# A nanobody interface on a RelE/ParE family toxin

A lone phenylalanine is the only aromatic residue in this binding site, which otherwise mixes charged side chains with aliphatic patches and glycines. The target is a bacterial RelE/ParE family toxin from a type II toxin-antitoxin system, and the binder is a nanobody. All structures and binding outcomes here are computer predictions, with nothing measured.

Target sequence: MLTLNLTNDAVKFVNGLPPKQYTQVMRKVIDLLRNPRPNDSIQLKGATDGERRTDIGEYRIIYRHDEGALYIDVIGKRNDGAVYR

Starting nanobody: EVQLVESGGGLVQPGGSLRLSCAASGFTFSDATMSWVRQAPGKGLEWIGRIYTGGLRIYNPSLKSLVTISRDNSKNTLYLQMNSLRAEDTATYYCAKAKDYGSLSPDPLAFDYWGQGTTVTVSS

Backbone model:
């Protein structure tokens, strides 16, 4: 079973979410512990260490995994540029 | 007061290397996602890449082989290492602070603070 590792960036983002969105995102994270390669997961372009992305609702999870661990590097909104005006 | 001050620009030969610095003040640098952006003469803004507080770096794929972004939180300083420079890398280089910790956007509207820029000229 994979161990879960969350960066401070990821923790700060999810702690700012309303309860429903927090639950939605964290259920996806739990699903990644069981299957780190869901159907929508792809290798993240522009990254340097094999990071992958997967989405849930409006949110994107950027992560890595190996045989023993899941590393959640960043959680953010998929279209955050226009939303933050 | 948030300030971002770039330095290290100048004239460099094609094939050369250069390291730019961005000194940050007025905010908790270690909590901020930071980006580098450049603007060539007569061109629009081109996003170079970003670095998150946990060390994840994401680059514009067209520039990934030429650049390395790093940060030193003890010095409140962001760095851009550029190698194998070409004439088309001539530009003003800016550091920028993301509005949001988890920003995924290269869009300039995702940034709330910008430096004044440092100019790099690549010429033989």
């Amino acid at each position: 079973m994979l161990t879960l590792n969350l960066t401070n960036d990821a923790v700060k983002f999810v702690n700012g979410l309303p309860p429903k969105q927090y639950t939605q995102v964290m259920r996806k994270v739990i699903d990644l512990l069981r299957n780190p390669r869901p159907n929508d997961s792809i290798q993240l372009k522009g990254a340097t260490d094999g990071e992958r992305r997967t989405d849930i609702g409006e949110y994107r999870i950027i992560y890595r995994h190996d045989e023993g661990a899941l590393y959640i590097d960043v959680i953010g909104k998929r279209n955050d540029g226009a939303v933050y005006r | 007061e948030v300030q971002l001050v770039e330095s290290g620009g100048g004239l460099v030969q094609p094939g050369g290397s250069l390291r730019l610095s961005c000194a940050a003040s007025g905010f908790t640098f270690s909590d901020a996602t930071m980006s580098w952006v450049r603007q060539a003469p007569g061109k629009g803004l081109e996003w170079i890449g970003r670095i998150y507080t946990g060390g994840l770096r994401i680059y514009n794929p067209s520039l990934k082989s030429l650049v390395t972004i790093s940060r030193d939180n003890s010095k409140n300083t962001l760095y851009l290492q550029m190698n194998s420079l070409r004439a088309e890398d001539t530009a003003t280089y800016y550091c920028a602070k993301a509005k949001d910790y988890g920003s995924l956007s290269p869009d300039p509207l995702a940034f709330d603070y910008w430096g004044q820029g440092t100019t790099v000229t690549v010429s033989s």

Numbering runs sequentially along each chain rather than following an antibody scheme. All mutations are in the binder, and each variant is built from and compared with the best design so far.

## CDR2 and CDR3 on the helix and strands

G54Q adds a side chain to a CDR2 glycine whose backbone hydrogen-bonds to target D9. Predicted binding is weaker. The variant has no reliable placement on the target; glutamine may crowd the helix or disfavor a turn that glycine allows.

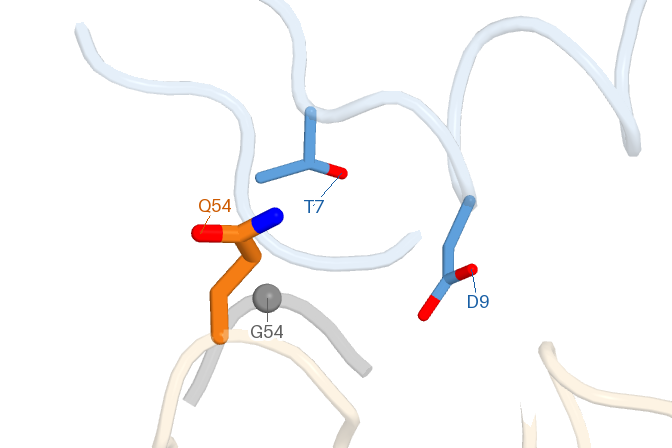
G54Q near target T7 and D9, with the old side chain gray, the new one orange and target residues blue. The close-ups each come from a single predicted structure, whose polar contacts are dashed; some don't hold up in repeat predictions, and the text doesn't count them.

L56Y changes a CDR2 leucine lying against target E51, I62, D73 and V74, while K99F replaces a CDR3 lysine with no lasting contact. The pair is predicted to be harmful. The new contacts are uncertain, though tyrosine may be too bulky here.

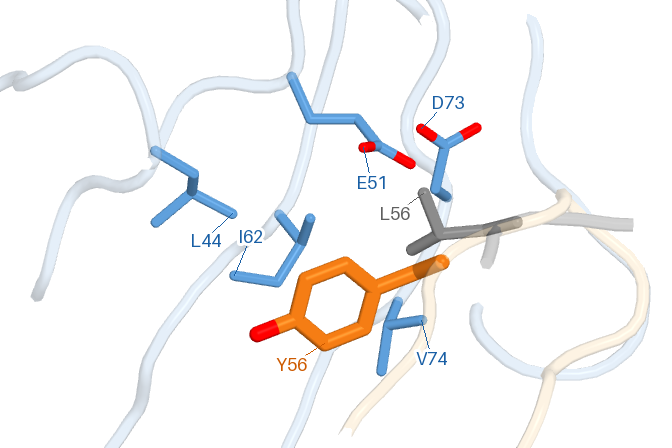
L56Y among target L44, E51, I62, D73 and V74.

L104H alters a CDR3 leucine that rests on target R60 and G76 and makes a backbone hydrogen bond to D80. Computed binding goes down. No dependable complex emerges, but a polar ring plausibly covers this surface less well than leucine.

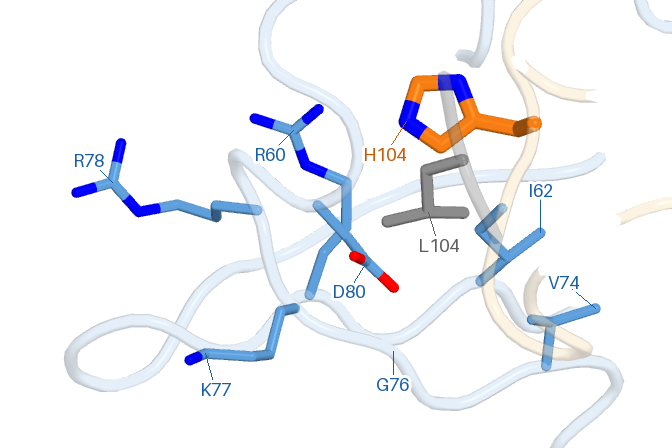
L104H beside target R60, G76 and D80.

L104F puts a nonpolar ring at that same position, together with K99M at the non-contacting lysine. This variant is predicted to bind more weakly. Its placement is unclear, and either mutation could be responsible.

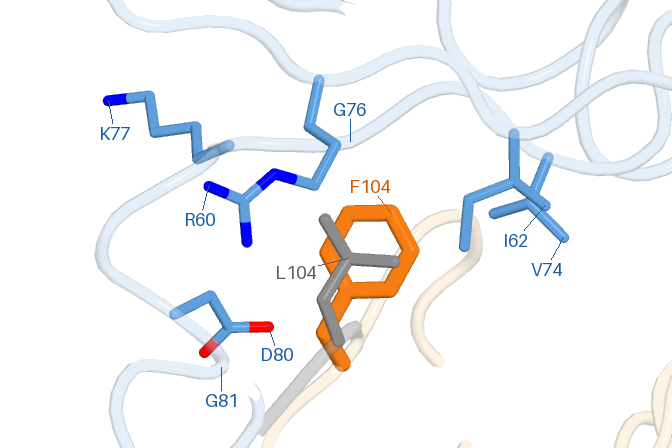
L104F with target R60, I62, V74 and G76.

L56V shortens the leucine that spans target E51, I62, D73 and V74. The mutation is predicted to be damaging. The geometry is unresolved, but valine probably lacks the reach to cover this patch.

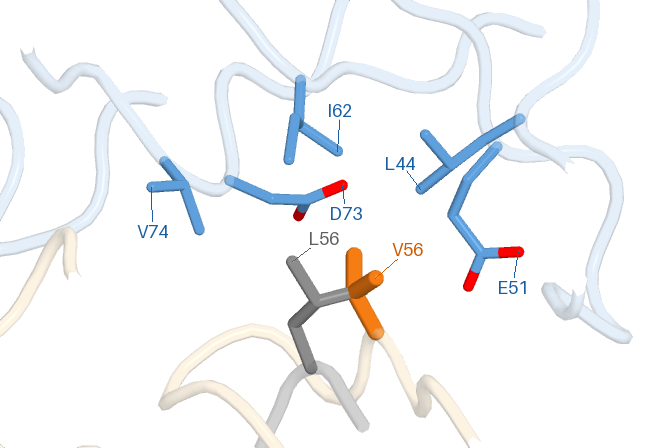
L56V facing target E51, I62, D73 and V74.

## CDR1 and the flanks of CDR3

D31S removes a CDR1 aspartate's salt bridge to target K12, and A110I enlarges a CDR3 alanine with no regular contact. Predicted binding weakens. With no trustworthy complex to inspect, lost charge pairing and a crowded loop both remain possible causes.

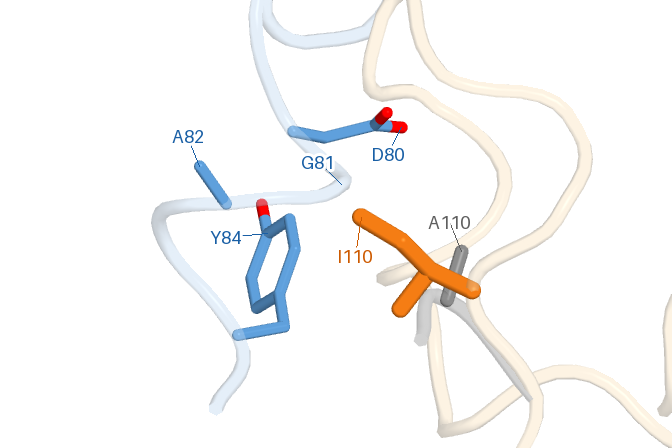
A110I, overlaid on the earlier design's pose, near target D80, G81, A82 and Y84.

L56Y again replaces the leucine over target I62 and V74, now with L109D at a CDR3 position lacking stable contacts. Computed binding falls, and the binder's placement is uncertain. All the variants at position 56 fit a preference for leucine's size, although tyrosine is never tested alone.

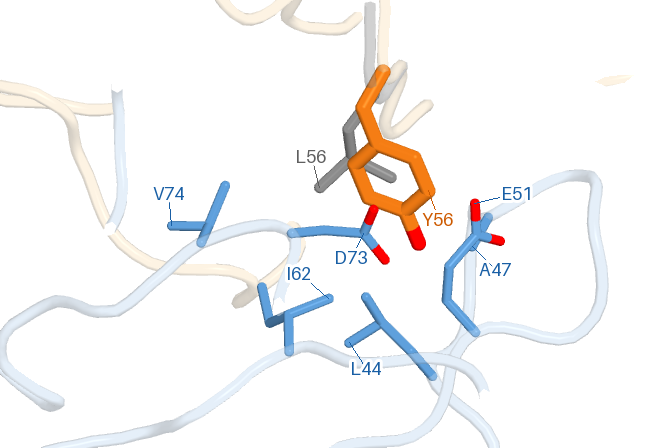
L56Y, superimposed on the earlier design's pose, with target E51, I62, D73 and V74.

D100N neutralizes a CDR3 aspartate with no persistent contact, while L104F replaces the leucine on target R60 and G76. The combination is predicted to be tolerated, with binding about unchanged, and is not kept. Binder N100 grazes target D80, and F104 spreads across target R60, I62, V74, G76 and K77. Either the broader contact adds little or the mutations offset each other.

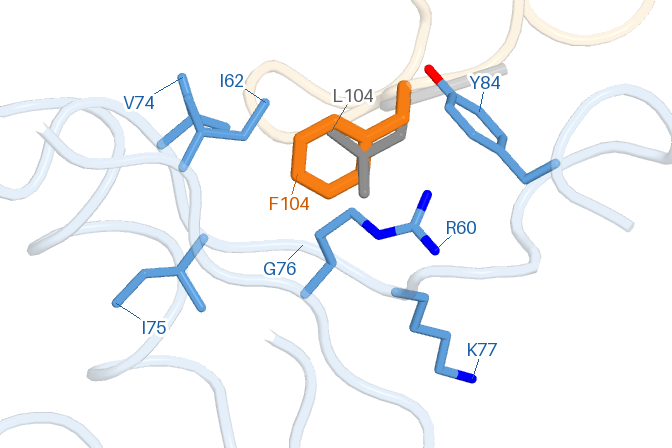
L104F against target R60, I62, V74, G76 and K77.

K99M and D107L make two charged CDR3 residues hydrophobic; the lysine has no consistent partner, and the aspartate only brushes target G81. Predicted binding is far weaker, with no well-defined complex. Such sparse contacts cannot explain the loss, which may reflect a change in loop shape.

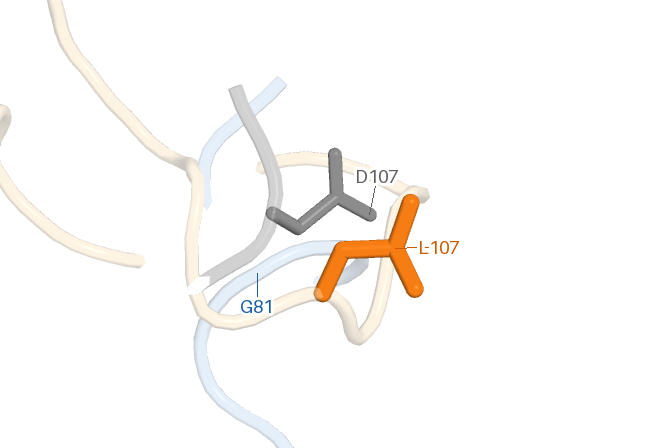
D107L, laid onto the earlier design's pose, near target G81.

D100N is paired with L109S, both at CDR3 positions without sustained target contact. This variant is predicted to bind more tightly and becomes the best design so far, carrying both mutations forward. Neither new residue holds onto the target, and the backbone hydrogen bonds from binder G54 to target D9 and binder L104 to target D80 disappear. The contacts do not explain the gain, though shedding negative charge near target D80 might contribute.

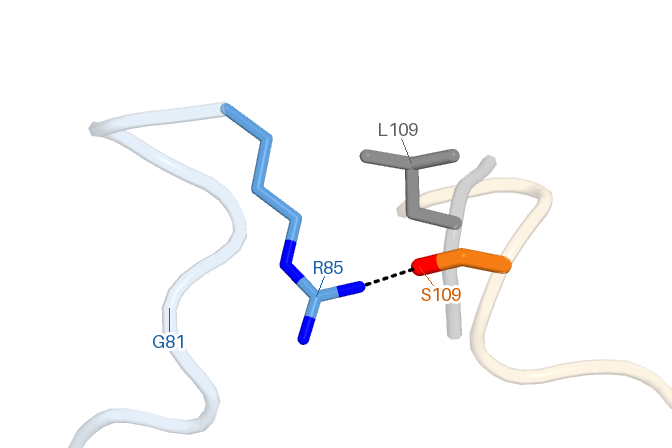
L109S near target G81 and R85.

## The middle of CDR3

G102N gives a side chain to a glycine that skims the target strand from V74 to K77. Computed binding goes up, and the mutation is kept. Binder N102 meets target F13 and hydrogen-bonds to the I75 backbone, suggesting that a small amide suits this junction of helix and strand. The nanobody also shifts: its P61 and K64 gain contacts with target K45, and its Y101 reaches target D9. Binder D31 loses its salt bridge to target K12, and binder S105 its packing against target D80.

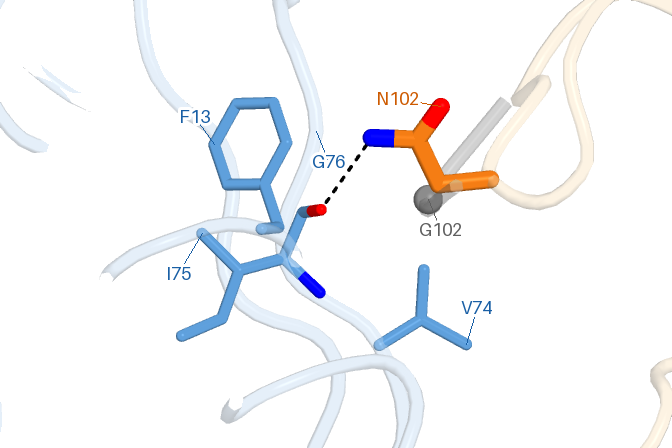
G102N with target F13, V74, I75 and G76.

N100I replaces an asparagine with no firm contact, and Y101F removes the hydroxyl from a tyrosine that lies on target D9 and K12 and hydrogen-bonds to the F13 backbone. Together they are predicted to be advantageous, and both join the best design so far. Binder I100 now leans on target D80, binder F101 covers target D9, K12 and F13, and binder S103 gains a hydrogen bond to D80. Added packing may outweigh the tyrosine's lost hydrogen bond, but neither mutation can be credited alone.

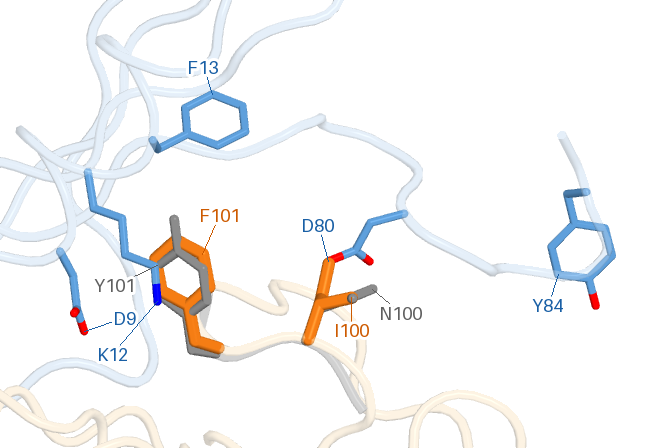
Y101F and N100I with target D9, K12, F13, D80 and Y84.

## Contacts around target L44, V74 and G76

I58F enlarges a CDR2 isoleucine nestled against target loop residues L44 and A47. The variant is predicted to bind much more weakly. No convincing bound arrangement remains, perhaps because the ring cannot fit against this loop.

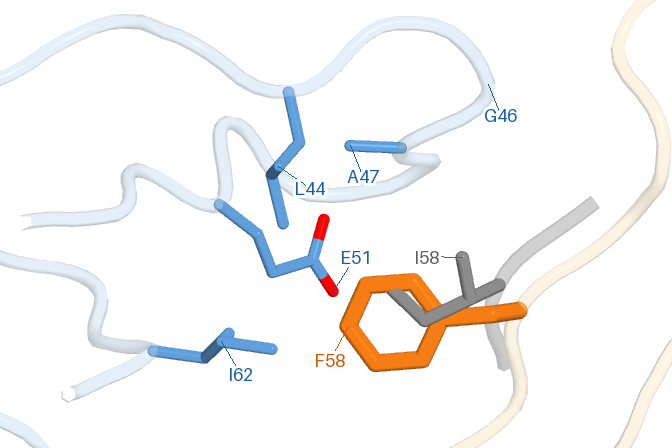
I58F beside target L44, G46 and A47.

Y52P replaces the CDR2 tyrosine resting on target V74, and S103G removes the CDR3 hydroxyl bonded to target D80. Computed binding drops sharply. The new contacts cannot be read reliably; proline could distort CDR2, glycine could loosen CDR3, or both.

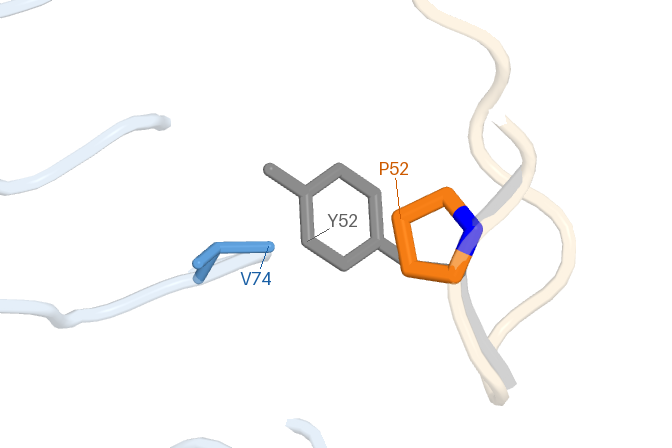
Y52P, overlaid on the earlier design's pose, beside target V74.

Y52F takes only the hydroxyl from that tyrosine on target V74. The change is predicted to be harmful. The ring still touches V74, while binder I58 trades target A47 for G46. The hydroxyl may help position CDR2, although no direct bond accounts for its value.

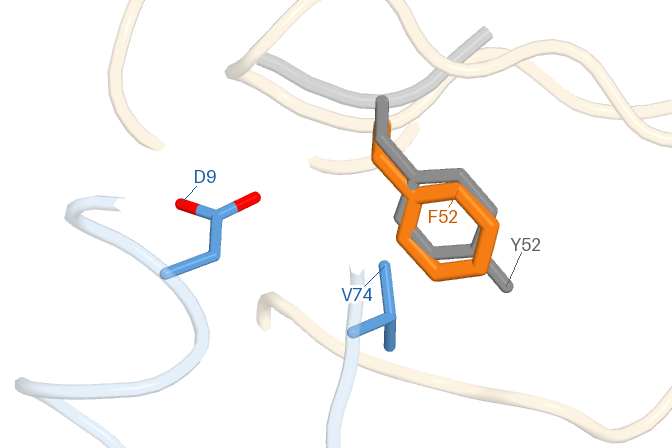
Y52F near target D9 and V74.

I58L and L104I swap isomers at two positions, the first touching target L44 and A47, the second R60, G76 and D80. Predicted binding is weaker. Binder I104 keeps the leucine's contacts, but L58 loses target L44, and binder T53 stops packing against target D9. This points toward branching at position 58, without isolating it.

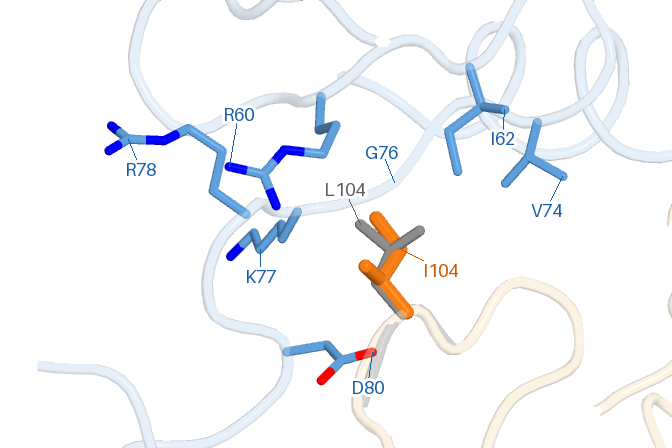
L104I with target R60, G76 and D80.

## The whole interface

The best design overall carries D100I, Y101F, G102N and L109S relative to the start. It is predicted to bind far more tightly, with a confidently modelled interface.

Final nanobody: EVQLVESGGGLVQPGGSLRLSCAASGFTFSDATMSWVRQAPGKGLEWIGRIYTGGLRIYNPSLKSLVTISRDNSKNTLYLQMNSLRAEDTATYYCAKAKIFNSLSPDPSAFDYWGQGTTVTVSS

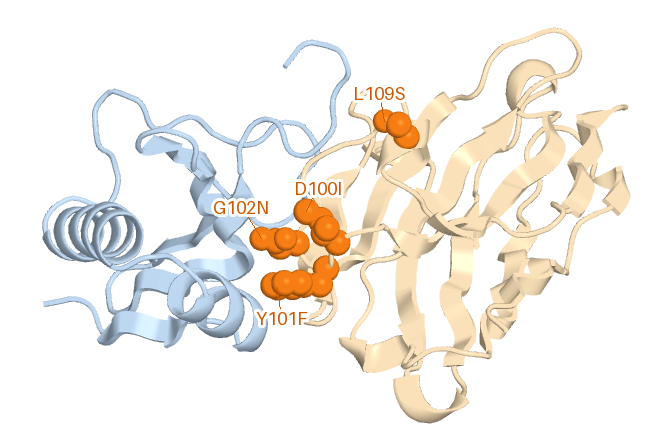
The final complex, with the target pale blue, the binder pale orange and side chains that differ from the start as orange spheres.

In the binder's CDR2, the predictions favor closely fitted shapes: tyrosine at 52 on target V74, glycine at 54, leucine at 56 against target E51 and V74, and isoleucine at 58 against target L44 and A47. Binder T53 hydrogen-bonds to target D9, while Y59 and framework K64 bond to the target backbone from K45 to A47, though these positions are never varied.

In CDR3, they favor a small amide at 102 for the target's I75 backbone, preceded by a hydrophobic pair: isoleucine at 100 against target D80 and phenylalanine at 101 on the helix around target F13. Leucine suits 104 over target R60 and G76, and binder residues 103 to 105 supply hydrogen bonds to D80.

The predictions argue against a ring at binder position 58, a shorter side chain at 56, glutamine at 54, histidine at 104 and loss of the hydroxyl at 52. Tyrosine at 56 and hydrophobic replacements for binder K99 and D107 also look unfavorable, although that evidence comes only from paired mutations.